Substitutions in a nanobody designed against antitoxin YezG

The target was the antitoxin YezG from Bacillales: MNTSQLVELYQKIADAVIGMIPEEWNWVKLYTEYWGGYYVSFFFYVPSHGGEPVYSLDIPDRFEVDEEHFNQLKESLYNQQKSLWMQFADQEKEPWTNLTFSLASGGDMKMEYGYEDLSNLDPIEKQDRWETKHVFGE

The starting binder was a nanobody of 118 residues: EVQLQASGGGLVQPGGSLRLSCAASGITLSDFEMSWYRQAPGKQREVVATITSGGRISYQDSVEGRFTISRDMAKNTVYLQMNSLKPEDTAVYFCNAHRVGDDFLSYWGQGTQVTVSS

Computed backbone of the complex, before any changes:
């Protein structure tokens, strides 16, 4: 796997997520599950003015966003993460089933991959487990 | 907590020299690839010089022969020696630490302004 191509994909994922946030923020954490034919993705961010983390799926309901632009960013986010997954799958390496991508407003990034088979878990339970660990458990 | 503190920028005439420092805490330099980037007004941030965890060095073509990246493991500090400075070297300079392994980590320092003015 080419390291510079990988870093470029991480930046494109970051750009898409950042573009979807309609206010100043301190940090973002993105969760994605992917395996052939299956895709679930969401993030939480904390506004720079403080307050509770904001759920990405609530953004269009809480803010006046350009829906076409927002959907373009969602499509970009999907395409970049699909490309990332395919690079793992195209190599003799087991592809990830889930990822957690963390961003700080200063540019710091962290990508964590998970390889657990999640196909038999309830989506609500998977999301609650992840939120407890990454959003509310720190 | 990881912190990268960049310093050493300033105003200098063409042909002059500056040395930038990036003091790291919370990481060990031998585990990370360290880089200097720069960003001129209206332009994208670009890599200038890189030293890998194993010590392999690379430069952007426009600075090779004029700039030297180095590190002091005892001080946990990375340097960029900039000689024969030109007006086109004017930019905000940033240090970055990143590691690609089972996980990916990337940390940025605050920028330090370098201005080369005739």
């Amino acid at each position: 796997m080419n390291t510079s191509q990988l870093v470029e994909l991480y930046q494109k994922i970051a750009d898409a997520v950042i573009g979807m946030i309609p206010e100043e923020w301190n940090w973002v954490k993105l969760y994605t599950e992917y395996w052939g034919g299956y895709y679930v993705s969401f993030f939480f961010y904390v506004p720079s003015h403080g307050g509770e983390p904001v759920y990405s799926l609530d953004i269009p309901d809480r803010f006046e966003v350009d829906e076409e632009h927002f959907n373009q960013l969602k499509e970009s986010l999907y395409n970049q993460q699909k490309s990332l997954w395919m690079q793992f799958a195209d190599q003799e390496k087991e592809p990830w089933t889930n990822l957690t991508f963390s961003l700080a407003s200063g540019g710091d990034m962290k990508m964590e991959y998970g390889y657990e088979d999640l196909s038999n878990l309830d989506p609500i339970e998977k999301q609650d487990r992840w939120e407890t660990k990454h959003v509310f458990g720190e | 907590e990881v912190q990268l503190q960049a310093s050493g920028g300033g105003l200098v005439q063409p042909g002059g020299s500056l040395r930038l420092s990036c003091a790291a805490s919370g990481i060990t330099l031998s585990d990370f690839e360290m880089s200097w980037y720069r960003q001129a007004p209206g332009k994208q941030r670009e890599v200038v010089a890189t030293i890998t965890s194993g010590g392999r060095i690379s430069y952007q073509d426009s600075v090779e022969g004029r700039f030297t990246i180095s590190r002091d493991m005892a001080k946990n500090t990375v340097y960029l020696q900039m000689n024969s400075l030109k007006p086109e070297d004017t930019a905000v300079y940033f240090c970055n630490a990143h590691r690609v392994g089972d996980d990916f980590l990337s940390y940025w320092g605050q920028g330090t302004q370098v201005t080369v003015s005739s």

The site on YezG had two parts: a helix carrying T3, S4, L6, V7 and Y10, and a strand running from G107 to Y113. The nanobody's CDR3 loop lay along that strand, with F104 and S106 forming backbone hydrogen bonds to target M111 and M109, while the F104 ring reached across to the helix. Residues are numbered sequentially along each chain, not by an antibody scheme.

Every structure and outcome here was computed, and none was tested in the laboratory. Each trial began from the best design so far, which we will call the template.

Trial 1 combined D103K and Y107R in CDR3. D103 lay against the like-charged target E112, and Y107 against target D108. The pair was predicted to weaken binding. The model could not place this nanobody reliably, so there were no new contacts to examine. Offering positive charges to acidic neighbours was evidently not enough.

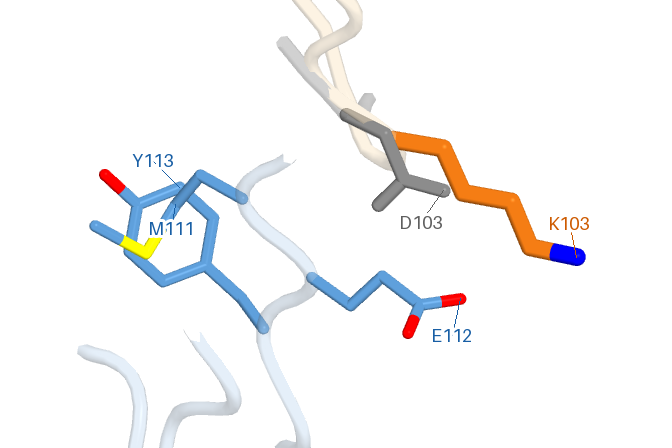
D103K is shown near target M111, E112 and Y113, with the old side chain gray, the new one orange and the target's residues blue. These views use one predicted model apiece and draw its polar contacts as dashes; some don't hold up in repeat predictions, and the text doesn't count them.

Trial 2 made D103E alone, lengthening the acid beside target E112 by one carbon. This was expected to reduce affinity. Again no dependable complex emerged, although the result suggested that more than charge mattered at this position.

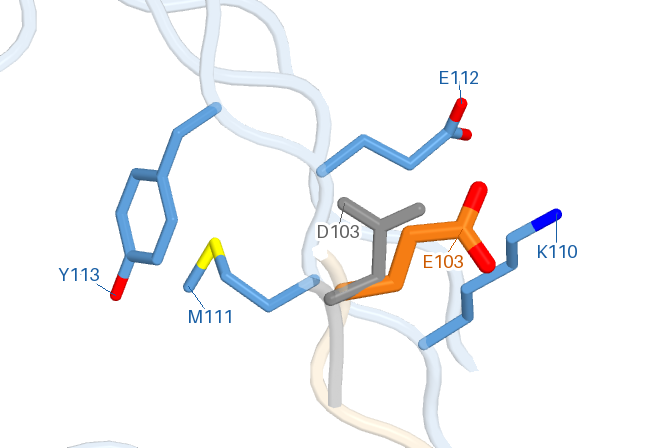
D103E is shown with target K110 through Y113.

Trial 3 introduced D103F and L105F, replacing the residues that touched target E112 and K110. By the model, this design was less likely to bind. Its placement was too uncertain to reveal why, and the starting design remained the template.

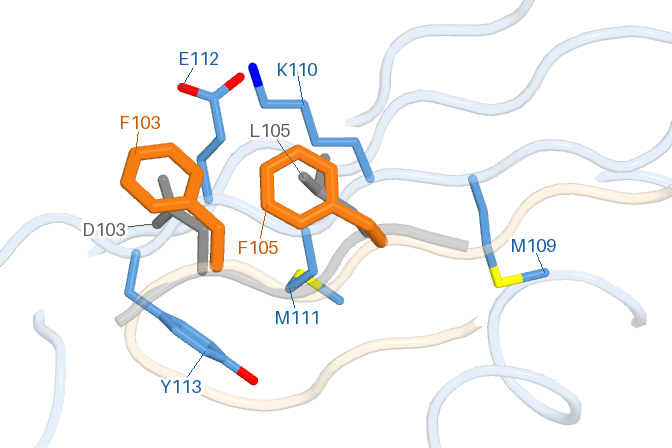
D103F and L105F appear beside target M109 through Y113.

Trial 4 paired I57T in CDR2 with S106M. I57 had no consistent contact with the target, and S106 offered only its backbone bond to target M109. The pair was expected to enhance affinity and became the template. T57 still made no lasting contact, while M106 kept the bond and also packed against M109. That nonpolar contact may have contributed, but the trial could not separate the two substitutions.

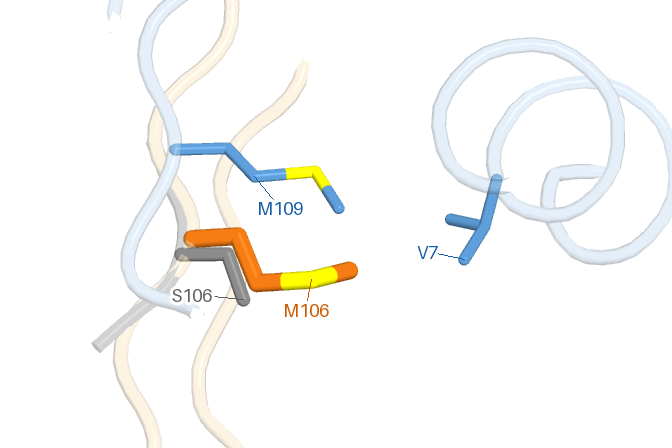
S106M is shown with target V7 and M109.

Trial 5 made H98V in CDR3, where the histidine only grazed target T3 and V7. This was predicted to strengthen binding greatly, and it was carried forward. V98 settled against T3, and the nanobody's E33 now packed there too. The compact valine probably let this face of the nanobody sit more snugly against the helix.

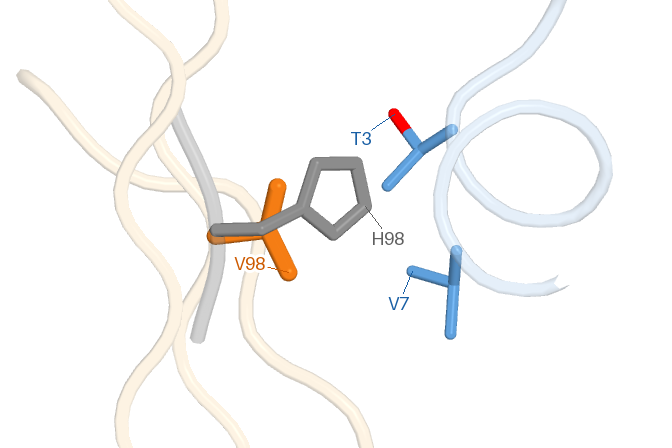
H98V appears beside target T3 and V7.

Trial 6 tried D102E, at a CDR3 residue that just brushed target Y113. Predicted affinity was essentially unchanged, and the template stayed. The glutamate's contact was equally faint, as would suit a position at the margin of the interface.

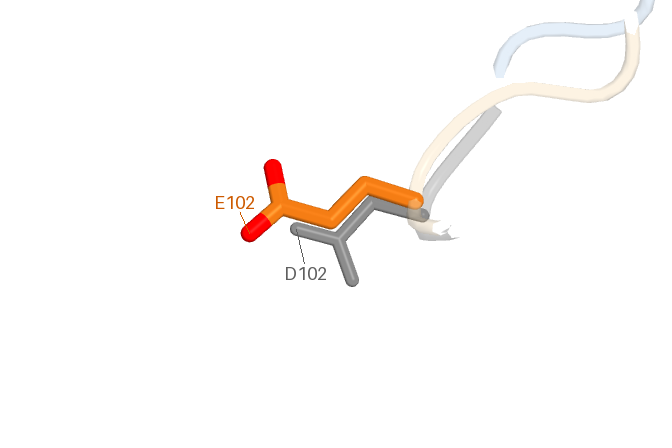
D102E is shown with no target residue near enough to draw.

Trial 7 made F104W. The phenylalanine lay among target L6, V7, Y10 and M109, bridging helix and strand. The substitution was expected to hurt badly and was dropped. W104 kept the backbone bond to M111 and the packing on L6 and Y10, but lost V7 and M109. Elsewhere, binder V100 and W108 lost their packing on target L6 and G107, while binder V47 met S4 and W108 met V7. The larger ring seemed to shift how the nanobody sat.

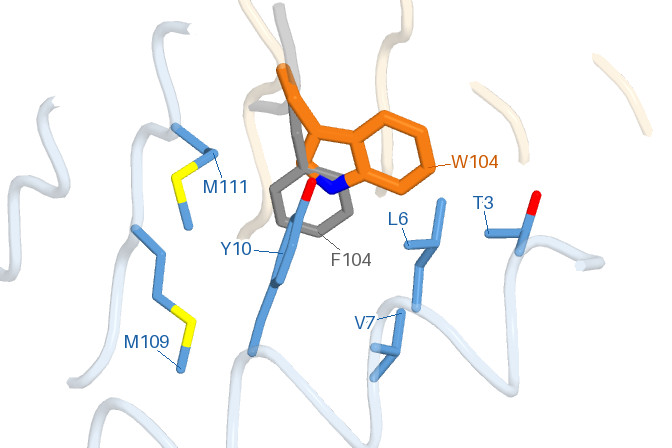
F104W is shown among target L6, V7, Y10, M109 and M111.

Trial 8 changed CDR1 with F32W and E33D. F32 had no regular target partner, whereas E33 touched target T3 and hydrogen-bonded to it. The model made this design more likely to bind, and it became the template. W32 found no partner either, and D33 kept both interactions. Binder V47 gained contact with target S4, and binder D103 with target K110. The shorter acid may have drawn the proteins closer, though an indirect effect of W32 was also possible.

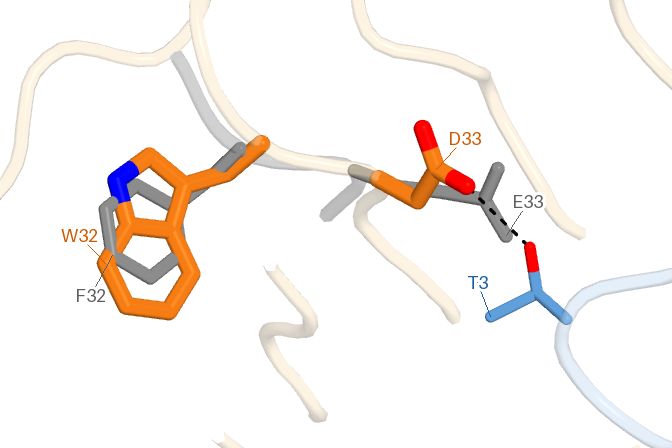
E33D and F32W are shown with target T3.

Trial 9 brought in D33Y and V98Y. Both old residues rested on target T3, with D33 supplying the hydrogen bond. The pair was expected to reduce affinity sharply and was not kept. Both tyrosines touched T3, and Y98 also reached target V7, but the hydrogen bond disappeared. Binder F104 traded target L6 for V7, while V47 left target S4 and M106 left V7. Two large rings probably crowded this end of the helix.

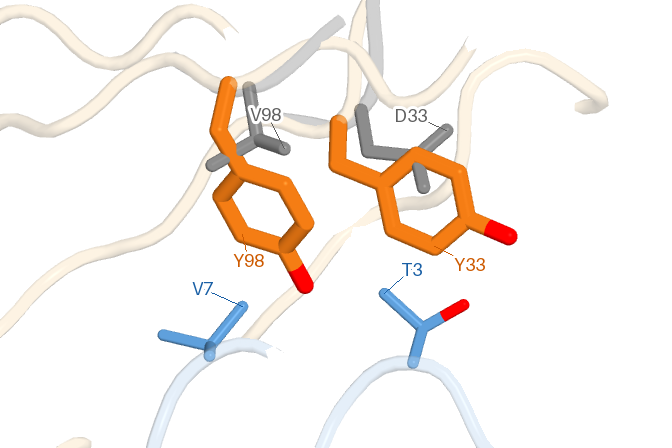
V98Y and D33Y appear beside target T3 and V7.

Trial 10 repeated F104W on the newer template, where F104 touched target L6, Y10, M109 and M111. It was predicted to weaken binding, so phenylalanine stayed. The tryptophan preserved the backbone bond but exchanged L6 for V7, and binder V100 lost L6 as well. That V100 contact vanished in both tryptophan trials, suggesting that the extra bulk disturbed the neighbouring loop.

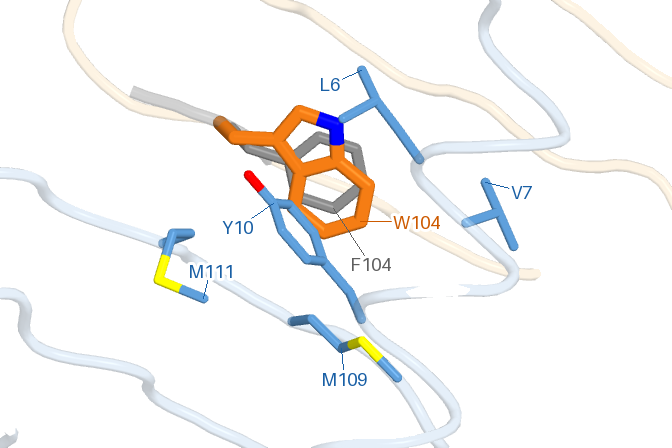
F104W is shown with target L6, V7, Y10, M109 and M111.

Trial 11 combined V98L and D103N. V98 sat against target T3, while D103 touched target K110 and E112 and, in this template, formed a salt bridge with K110. The design was far less likely to bind, by the model, and was set aside. L98 only skimmed T3 and V7, and N103 retained just E112. Binder D33 came away from T3 and V47 from S4, although F104 picked up V7. Either the looser hold on the helix or the missing salt bridge could have been responsible.

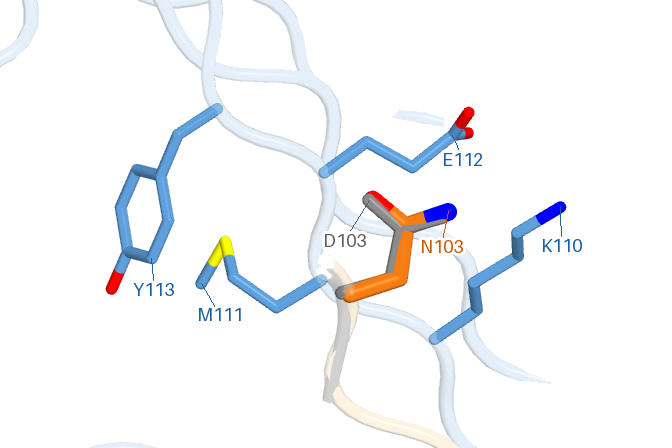
D103N is shown along target K110 through Y113.

Trial 12 paired D103N with M106W, replacing the salt-bridge partner of target K110 and the methionine lying on target V7 and M109. A large drop in affinity was predicted, and the template stood. W106 kept the methionine's contacts, including the backbone bond, but N103 lost K110. Binder F104 gained V7, and D33 no longer packed against target T3. The lost charge pair was a plausible cause, although the tryptophan's size could also have mattered.

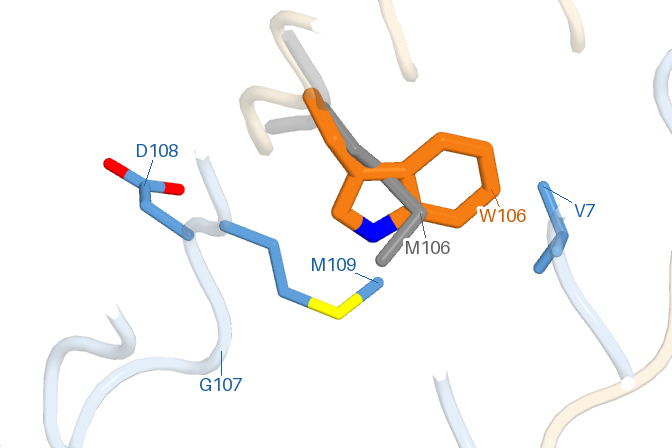
M106W appears with target V7, G107, D108 and M109.

Trial 13 made V98Y and Y107L, at residues touching target T3 and D108 respectively. These were expected to hurt considerably, and neither was retained. L107 still met D108, and Y98 touched T3 and V7. Binder F104 also gained V7, but D33 lost its hydrogen bond and packing with T3, and V47 left target S4. That bond and the S4 contact had now gone with each enlargement of V98, which pointed to crowding, though each came with a second substitution.

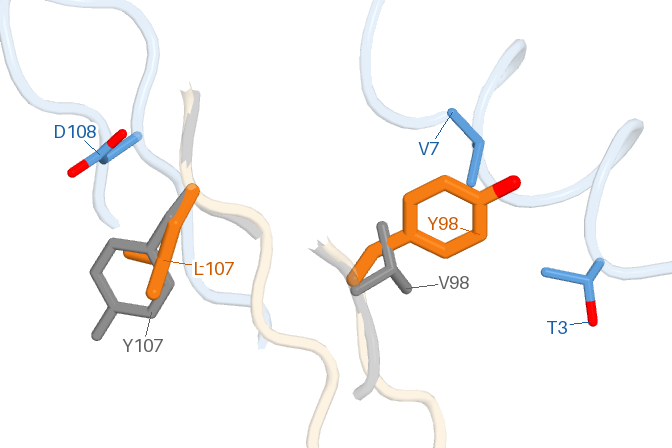
V98Y and Y107L are shown with target T3, V7 and D108.

Trial 14 combined F104I and Y107F. F104 lay against target L6, Y10, M109 and M111, and Y107 against target D108. The pair was predicted to weaken binding severely and was discarded. F107 kept its contact. I104 held the backbone bond and touched L6, Y10 and Y113, but packed on neither methionine. Binder V100 lost L6, while binder Y37 and M106 gained target V7 and Y10. A shorter, branched side chain probably could not fill the space as the flat ring had.

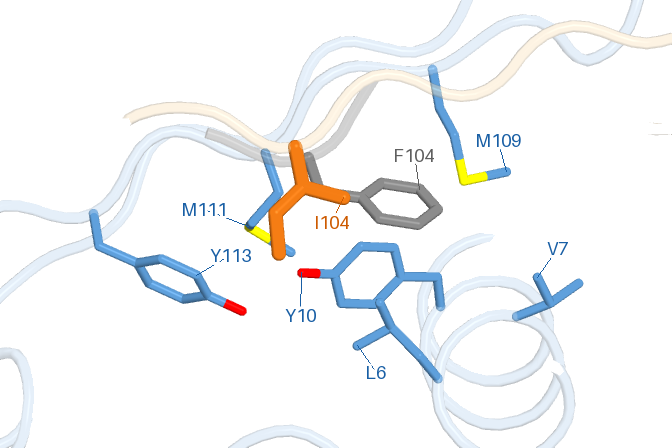
F104I is shown among target L6, V7, Y10, M109, M111 and Y113.

Trial 15 made M106S, restoring serine where methionine touched target V7 and M109. Predicted binding was about the same, and the template kept M106. The serine lost that packing but held the backbone bond, and binder F104 took up contact with V7. The methionine side chain thus appeared dispensable here, a reason for caution about crediting it for trial 4.

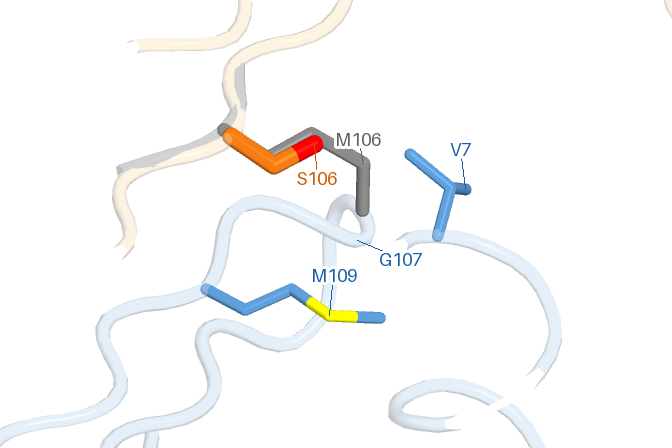
M106S appears beside target V7, G107 and M109.

Trial 16 introduced V100I and M106I, where V100 touched target L6 and M106 touched target V7 and M109. The pair was expected neither to help nor to hurt, so it was not adopted. Both isoleucines preserved those contacts, and I106 added target Y10. Binder F104 also reached target Y113, and W108 reached V7. The added contacts brought no predicted gain, for reasons the structure did not make clear.

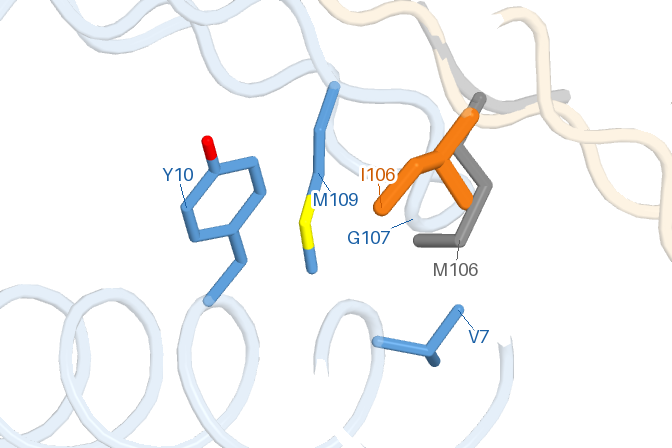
M106I is shown with target V7, Y10, G107 and M109.

Trial 17 combined D103N and M106H, changing the acid paired with target K110 and the methionine beside target V7 and M109. The model judged binding much less likely, and the template was unchanged. No reliable arrangement of the two proteins was found. Since serine and isoleucine had been tolerated at 106, suspicion fell on D103N, but it was never tested alone.

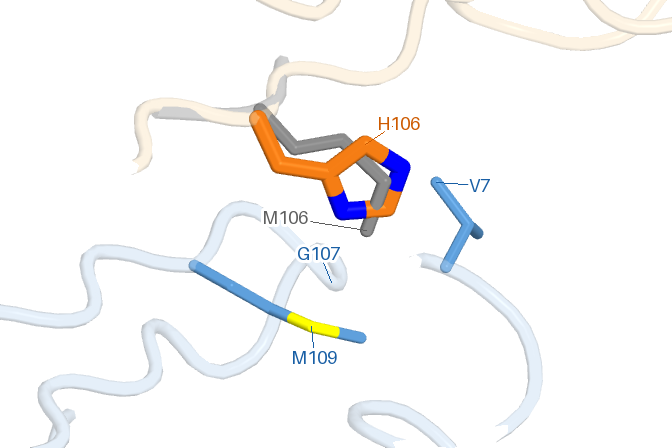
M106H appears with target V7, G107 and M109.

Trial 18 made L105Q, where the leucine rested against target K110. Expected affinity hardly moved, and leucine stayed. Glutamine also lay against K110, although binder D103 no longer packed on that lysine. This position apparently could accept a polar side chain of similar size.

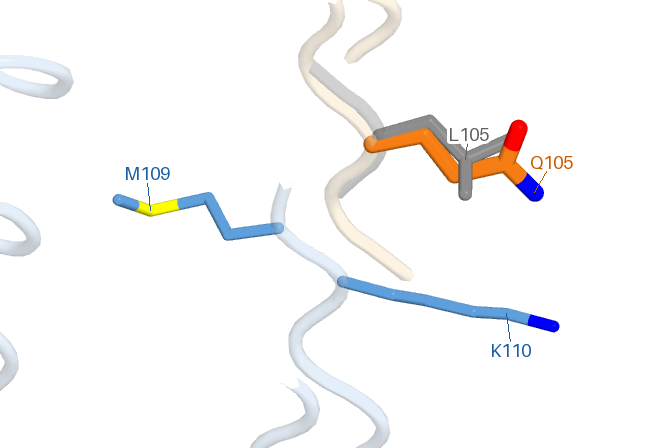
L105Q is shown beside target M109 and K110.

The best design overall was the template from trial 8, carrying F32W, E33D, I57T, H98V and S106M. It was predicted to bind far more strongly than the starting nanobody, and its interface was modelled with confidence.

Its sequence was: EVQLQASGGGLVQPGGSLRLSCAASGITLSDWDMSWYRQAPGKQREVVATITSGGRTSYQDSVEGRFTISRDMAKNTVYLQMNSLKPEDTAVYFCNAVRVGDDFLMYWGQGTQVTVSS

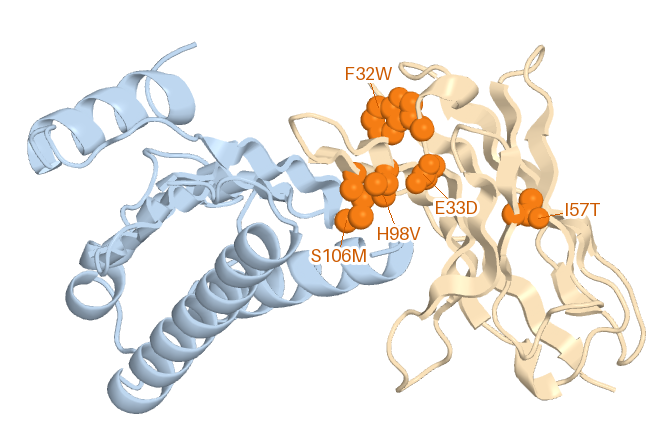
The whole final complex is shown with the target pale blue, the binder pale orange and the side chains that differ from the start as orange spheres.

So what did this target want from a binder? Along the strand, the predictions favored backbone pairing from binder positions 104 and 106 to target M111 and M109, extended by the hydrogen bonds of framework W108 to target G107 and D108. They favored phenylalanine at 104, spanning the hydrophobic surface between strand and helix. They also favored aspartate at 103, which could pair with target K110 despite the nearby E112. At the helix, they preferred a compact valine at 98 and a hydrogen bond from 33 to target T3, supplied in the best design by an aspartate next to W32. Binder V47 and V100 added nonpolar contacts with target S4 and L6.

The predictions left some freedom in the binder, tolerating isoleucine at 100, glutamate at 102, glutamine at 105, and serine or isoleucine at 106. They argued directly against tryptophan at 104 and glutamate at 103. From paired substitutions, and so with less certainty, they also argued against removing the negative charge at 103, giving up the ring at 104, or placing bulky side chains at 33 and 98 beside target T3.